Side-chain replacements in a minibinder for a PilZ domain

The target is a PilZ domain-containing protein from unclassified Xanthomonadaceae.

Target sequence: MNSEYRKAPRRRLDFRLEVIDSMTESQVGEILDISATGLKIHSNRPLGIDALFQWRFLMPDTAQPEIVECGIQVIWANPADAGHYTMGVRFIQIGQEMRERLRHWCRQIPL

Starting binder: MEKYEFAYDEDGNLYAEIFTAKGYEYVKLYSKRSPYVLAYVFDENGKLVAILQLDKKGNLLREKEF

A model of the two together, with the target as the first chain:
Amino acid sequence: MNSEYRKAPRRRLDFRLEVIDSMTESQVGEILDISATGLKIHSNRPLGIDALFQWRFLMPDTAQPEIVECGIQVIWANPADAGHYTMGVRFIQIGQEMRERLRHWCRQIPL
Amino acid sequence: MEKYEFAYDEDGNLYAEIFTAKGYEYVKLYSKRSPYVLAYVFDENGKLVAILQLDKKGNLLREKEF
């Protein structure tokens, strides 16, 4: 049993969800999984560790789509396929309601 | 009255600065290796009204208003 579910449940996406940089309006990448505390993404941009960015993405709950505006810090980044990277980021600023909606969504494991 | 709060990490690096000015609350977030500082501006009701991206010298690079 993966203990990740108990501490900070993460939910993998089986659909495409883009992350946009809110300050530059450029695409950053696609979300691989989400938790109430952060994201794992796939990107063609080599972002620096510890760098701060302001991102946005659609709340993955398709019943109530809404923009999640968040500040993030890059925690780790690894090479993936040629010219691409996977990255883990943590939320340094996110609305309390948005964080709770993410936490709730992550707990609802698809049957 | 204006107030200032500072927060430092375990190594003594400033990571947050919180202050009020003219009825707005400012939360500035720092990271040692980041080329950017993010500043969040909240109104009297705690609603986020602007996000500022600054360089390490404090110059405004970009701004988003709500």

All structures and binding outcomes here are computed predictions, not measurements.

With p.Ser34Ile/p.Leu38Glu/p.Tyr40Asn/p.Arg62Ile in place, the binder is predicted to bind far worse than the starting design. No reliable complex emerges. Originally, binder Leu38 lies against target Leu52, Phe53 and Gln54, while binder Tyr40 hydrogen-bonds to that glutamine. A charge beside this largely hydrophobic patch and a shorter side chain at 40 may both be costly.

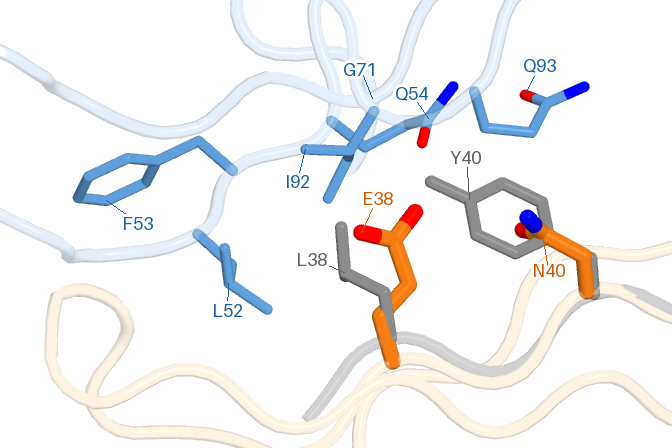
p.Leu38Glu/p.Tyr40Asn overlaid on the earlier pose near target Leu52, Phe53 and Gln54, with old side chains gray, new ones orange and target residues blue. Throughout, dashed lines are the polar contacts of just the one model drawn; only those that persist from model to model count as bonds in the text.

When p.Tyr40Gln/p.Ile51His/p.Arg62Ser/p.Phe66His is introduced, the modelled complex is much weaker. Its pose is uncertain, but the replaced residues all touched the target: Tyr40 and Ile51 at target Gln54, Arg62 at target Met23 and Thr24, and Phe66 at target Glu69. Smaller or more polar substitutes may cover these surfaces poorly.

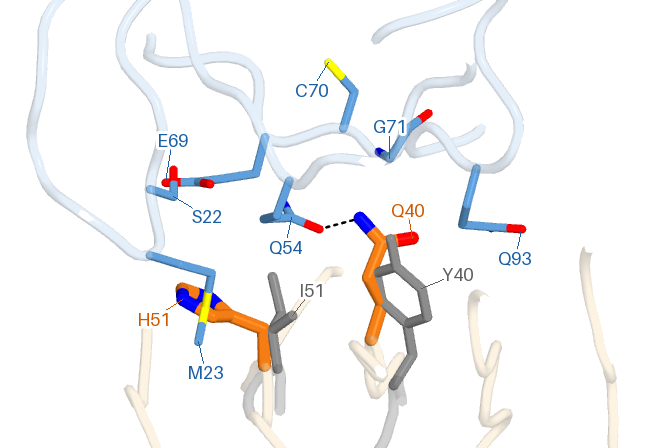
p.Tyr40Gln/p.Ile51His near target Met23, Gln54 and Glu69.

The p.Ser31Ala/p.Ile51Val/p.Glu65Lys candidate is expected to associate more readily than the starting design, and becomes the current lead. Loop residue Ala31 gives up serine's hydrogen bond to the target Asp50 backbone but still touches target Leu52. Val51 trades target Glu69 for Met23, and Lys65 makes no lasting contact. The binder's first strand gains backbone hydrogen bonds to target Ile94 and Gln96, which may help.

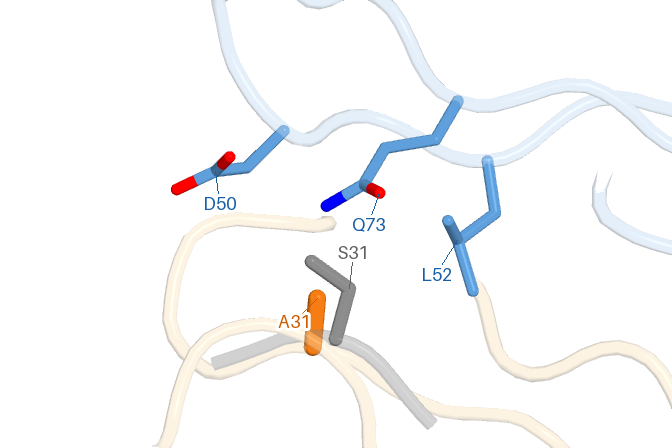
p.Ser31Ala beside target Asp50, Leu52 and Gln73.

The interface after p.Lys3Tyr/p.Glu5Phe/p.Phe6His/p.Arg33Asn is predicted to be far less stable. The model finds no dependable placement. Three replacements fall in the newly engaged strand, and phenylalanine cannot reproduce the salt bridge from binder Glu5 to target Arg99.

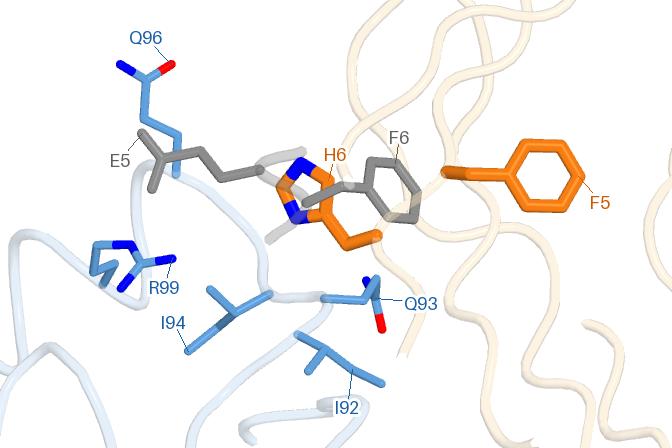
p.Glu5Phe/p.Phe6His overlaid on the earlier pose near target Gln93, Gln96 and Arg99.

Carrying p.Glu5Arg/p.Leu14Glu/p.Leu29Gly/p.Leu48Met, the binder is computed to bind far worse. The pose shifts, and binder Arg5 loses contact, perhaps repelled by target Arg99. Binder Leu14 and Leu29 had covered target Ile92; glutamate and glycine largely abandon that hydrophobic contact.

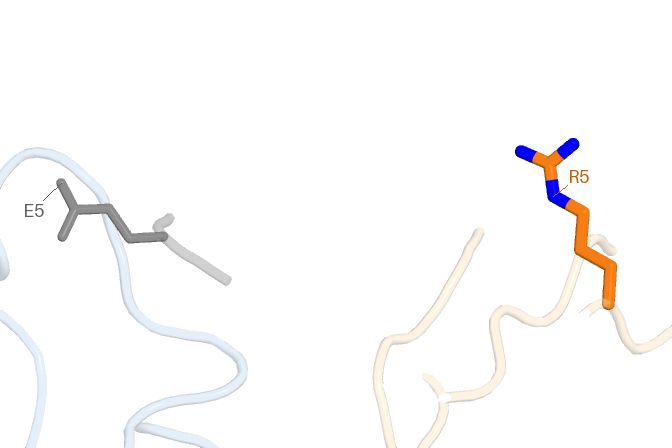
p.Glu5Arg, with the old binder overlaid on the new pose and no target residue close enough to draw.

Introducing p.Leu29Met/p.Val41Ile/p.Leu52His/p.Phe66Leu gives a tighter predicted complex, and this candidate becomes the current lead. Met29 keeps the contact with target Ile92, and Leu66 that with target Glu69, while Ile41 and His52 make little or none. The first strand's hydrogen bonds disappear, but the backbone of binder Lys32 and Arg33 now bonds to target Asp50. Better seating of this loop may explain the gain.

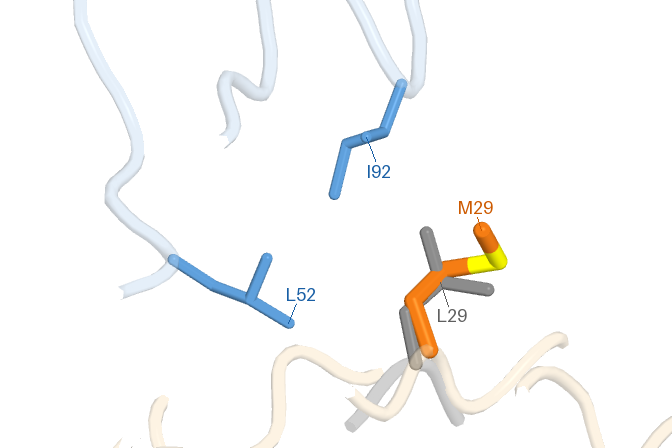
p.Leu29Met beside target Leu52 and Ile92.

The p.Ala31Ser/p.Val51Ile/p.Gln53Leu/p.Lys64Arg candidate is expected to associate less readily than the current lead. Ser31 hydrogen-bonds to target Asp50 and Gln73, and Arg64 adds a salt bridge to target Glu69. However, the loop's backbone bonds to Asp50 vanish, suggesting that extra side-chain bonds do not make up for them.

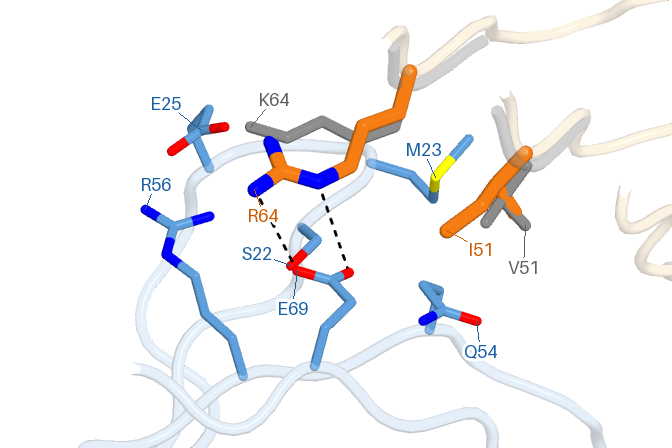
p.Val51Ile/p.Lys64Arg near target Met23, Glu25, Gln54 and Glu69.

After p.Tyr40Ala/p.Leu48Met/p.Glu63Asp, the modelled interface is much less stable. Ala40 reaches neither target Gln54 nor Gln93, which tyrosine covered. Met48 now touches the former, but the pose moves and binder Ser34 loses its hydrogen bond to the target Leu52 backbone.

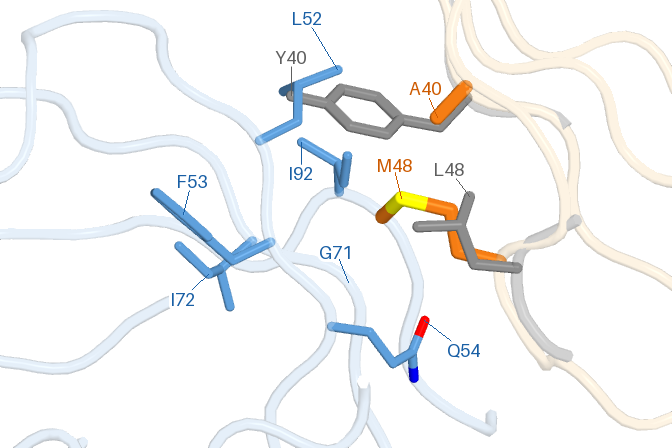
p.Tyr40Ala/p.Leu48Met near target Leu52, Phe53 and Gln54, with the old binder overlaid on the new pose.

With p.Met29Arg/p.Lys32Leu/p.Arg33Ala/p.Gln53Tyr in place, predicted binding is far worse. Arg29 and Tyr53 gain hydrogen bonds to the target backbone, but Arg29 also brings positive charge close to target Arg90. Binder residues 32 and 33 lose their backbone bonds to target Asp50. Repulsion and a loosened loop could both contribute.

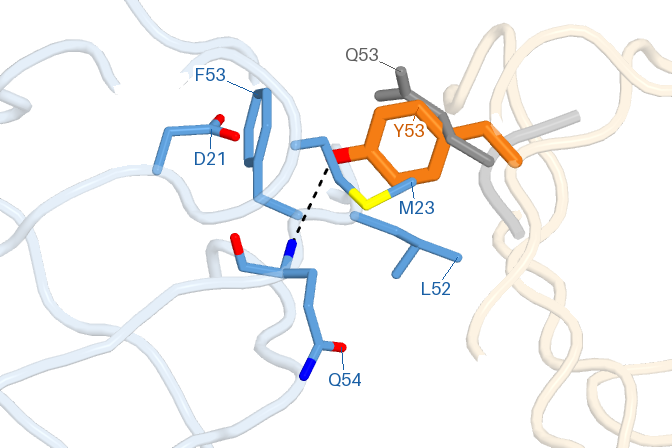
p.Gln53Tyr near target Met23, Phe53 and Gln54.

When p.Lys32Arg/p.Tyr36Glu/p.Leu66Ile is introduced, the computed complex is much weaker. No trustworthy pose remains. Two replacements are conservative, so suspicion falls on Glu36, which puts a charge where a tyrosine ring rested against target Phe53.

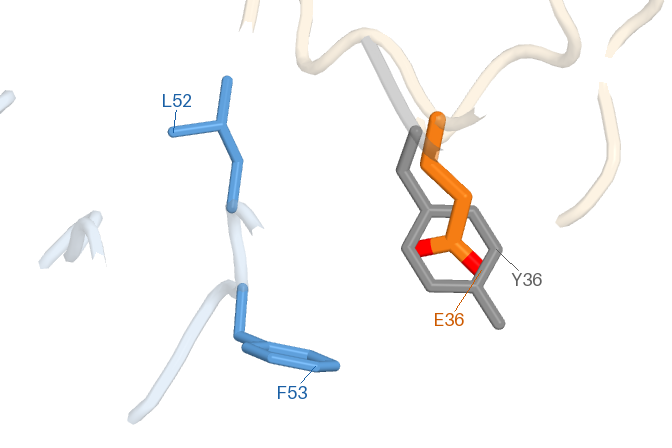
p.Tyr36Glu overlaid on the earlier pose beside target Leu52 and Phe53.

The p.Lys3Glu/p.Met29Phe/p.Ala31Gly candidate is predicted to associate far less readily than the current lead. Position 3 stays out of contact, and Phe29 still meets target Ile92. Gly31, lacking alanine's methyl group, only grazes target Asp50 and Leu52, and the neighbouring backbone bonds to Asp50 are lost.

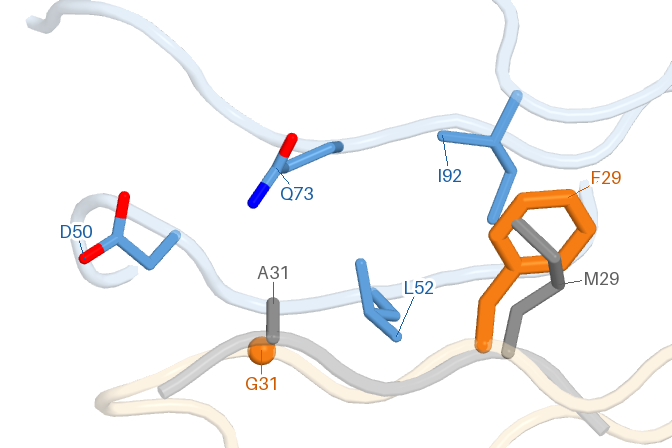
p.Met29Phe/p.Ala31Gly near target Asp50, Leu52 and Ile92.

The interface after p.Ala31Arg/p.Tyr36Trp/p.Leu48Phe/p.Leu66Met is expected to be less stable. Trp36 preserves aromatic contact with target Phe53 and adds a hydrogen bond to the target Leu52 backbone. Arg31 bonds to target Gln73 but approaches the like-charged target Arg90, and binder Lys32 releases target Asp50, possibly outweighing those gains.

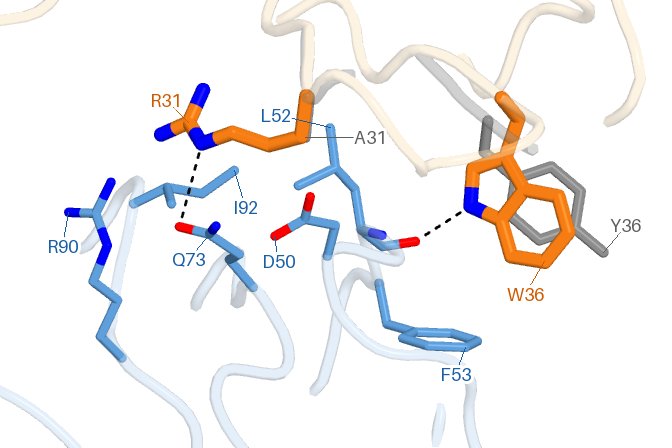
p.Ala31Arg/p.Tyr36Trp near target Asp50, Phe53, Gln73 and Arg90.

Carrying p.Tyr30Asp/p.Arg33Ala/p.Leu48Phe/p.Leu66Tyr, the binder is predicted to bind far worse. Without a credible pose, the cause is unclear. Ala33 removes a long side chain beside target Asp50, and Asp30 introduces negative charge near that acidic residue's loop-binding site.

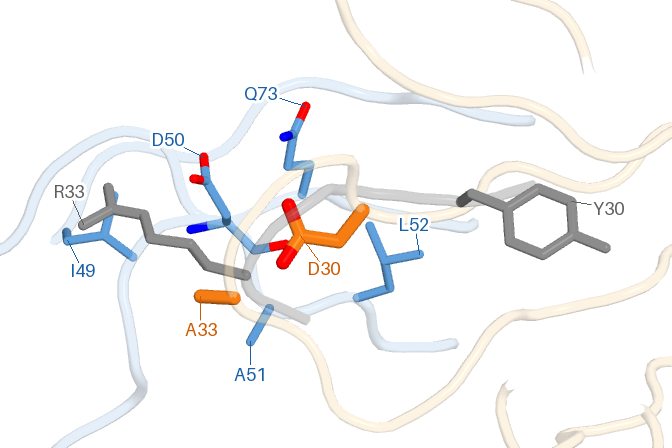
p.Tyr30Asp/p.Arg33Ala near target Asp50, Ala51 and Leu52.

Introducing p.Tyr30Leu/p.Ala31Val/p.Lys64Arg makes the modelled complex much weaker. Arg64 again adds a salt bridge to target Glu69, and Val31 keeps alanine's partners. Yet the loop's backbone bonds to target Asp50 disappear, as does binder Tyr36's contact with target Phe53. Branched valine may fit this loop poorly.

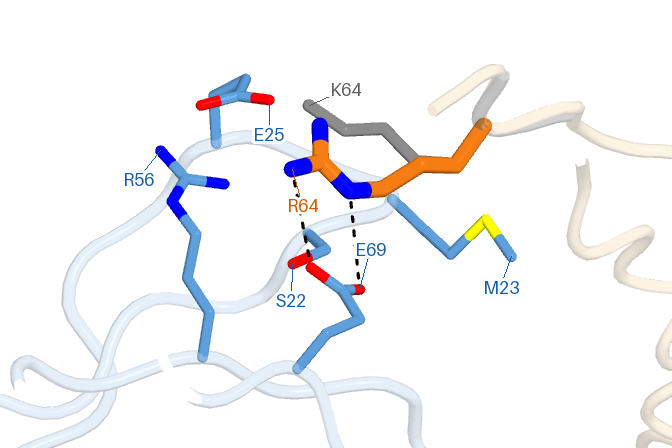
p.Lys64Arg near target Glu25, Arg56 and Glu69.

The p.Phe6Tyr/p.Ala7His/p.Tyr30Phe/p.Phe42Tyr candidate is expected to associate more readily than the current lead, and takes its place. Tyr6 and His7 make no persistent target contact, Phe30 skims target Leu52 as tyrosine did, and Tyr42 just brushes target Gln93. These contacts do not explain the improvement.

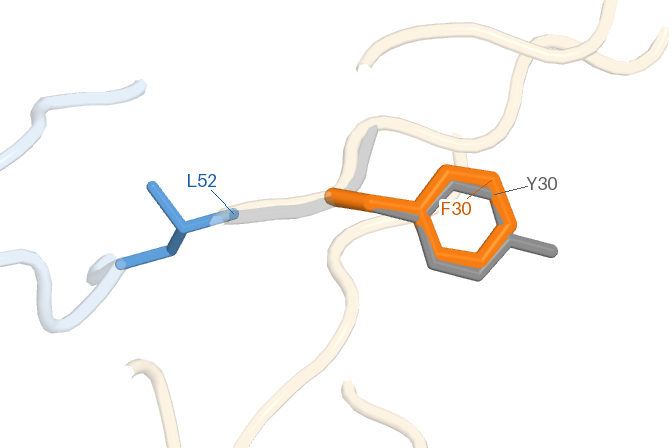
p.Tyr30Phe beside target Leu52.

After p.Tyr15Lys/p.Ala31Thr/p.Tyr42Phe/p.Arg62Lys, the computed interface is far less stable. Thr31 gains a hydrogen bond to the target Asp50 backbone, but binder Pro35 leaves target Ala51, and Lys62 lacks arginine's contact with target Thr24. Position 15 makes no steady contact, so any effect there is probably indirect.

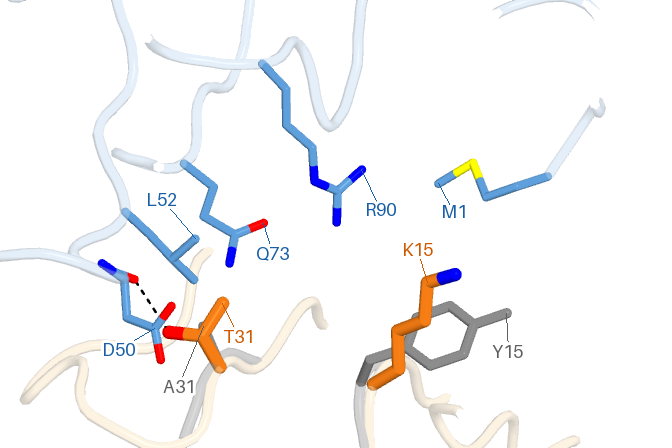
p.Tyr15Lys/p.Ala31Thr with target Asp50, Leu52 and Gln73.

With p.Met29Lys/p.Tyr40Leu/p.Arg62Trp in place, the binder is predicted to bind far worse. Its placement is unresolved. Lys29 brings charge to a position facing hydrophobic target Ile92, and Leu40 cannot supply tyrosine's hydrogen bond to target Gln54.

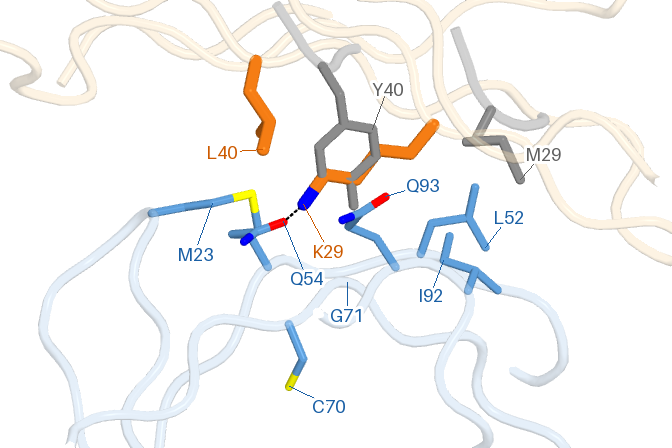
p.Met29Lys/p.Tyr40Leu near target Gln54, Ile92 and Gln93.

When p.Phe30Met/p.Tyr40Phe/p.Gln53Leu/p.Glu63Tyr is introduced, the predicted complex is much weaker. Phe40 touches target Gly71, Ile92 and Gln93 but loses target Gln54, while the other new side chains make only faint contact and the loop at 31 to 34 loosens. Tyrosine's hydroxyl may therefore matter as well as its ring.

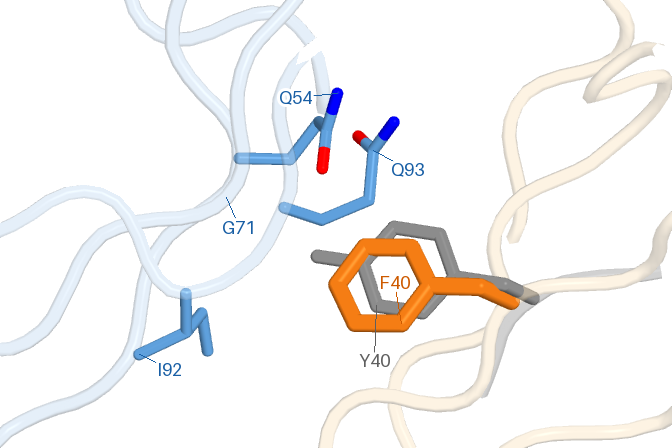
p.Tyr40Phe among target Gln54, Gly71, Ile92 and Gln93.

The best design overall combines p.Ser31Ala/p.Ile51Val/p.Glu65Lys, p.Leu29Met/p.Val41Ile/p.Leu52His/p.Phe66Leu and p.Phe6Tyr/p.Ala7His/p.Tyr30Phe/p.Phe42Tyr. It is predicted to bind far better than the starting design, with a confidently modelled interface.

Final binder: MEKYEYHYDEDGNLYAEIFTAKGYEYVKMFAKRSPYVLAYIYDENGKLVAVHQLDKKGNLLREKKL

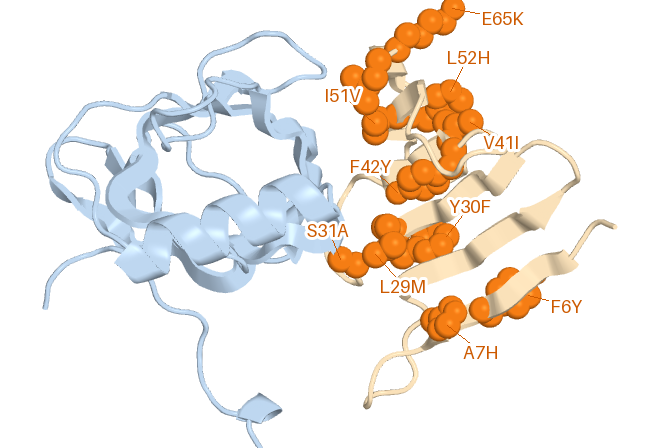
The final complex, with the target pale blue, the binder pale orange and side chains that differ from the start as orange spheres.

Because replacements always come in groups, preferences at single positions remain inferences. The predictions favor a binder loop seated against target Asp50 to Phe53, with small Ala31, backbone hydrogen bonds from residues 32 and 33 to Asp50, Ser34 bonded to the Leu52 backbone, and an aromatic residue at 36. On the adjoining strands, they favor hydrophobic Met29 against target Ile92, Leu38 against target Leu52 and Phe53, and Tyr40 hydrogen-bonded to target Gln54. Binder Val51, Gln53, Arg62 and Lys64 cover target Met23, with Lys64 also pairing with target Glu25, and Leu66 rests against target Glu69.

The predictions disfavor replacing Tyr40, putting glycine or anything larger than alanine at 31, and placing charges on the hydrophobic contacts or positive charge near target Arg90. New side-chain bonds are not expected to pay off when they come with the loss of the loop's hold on target Asp50.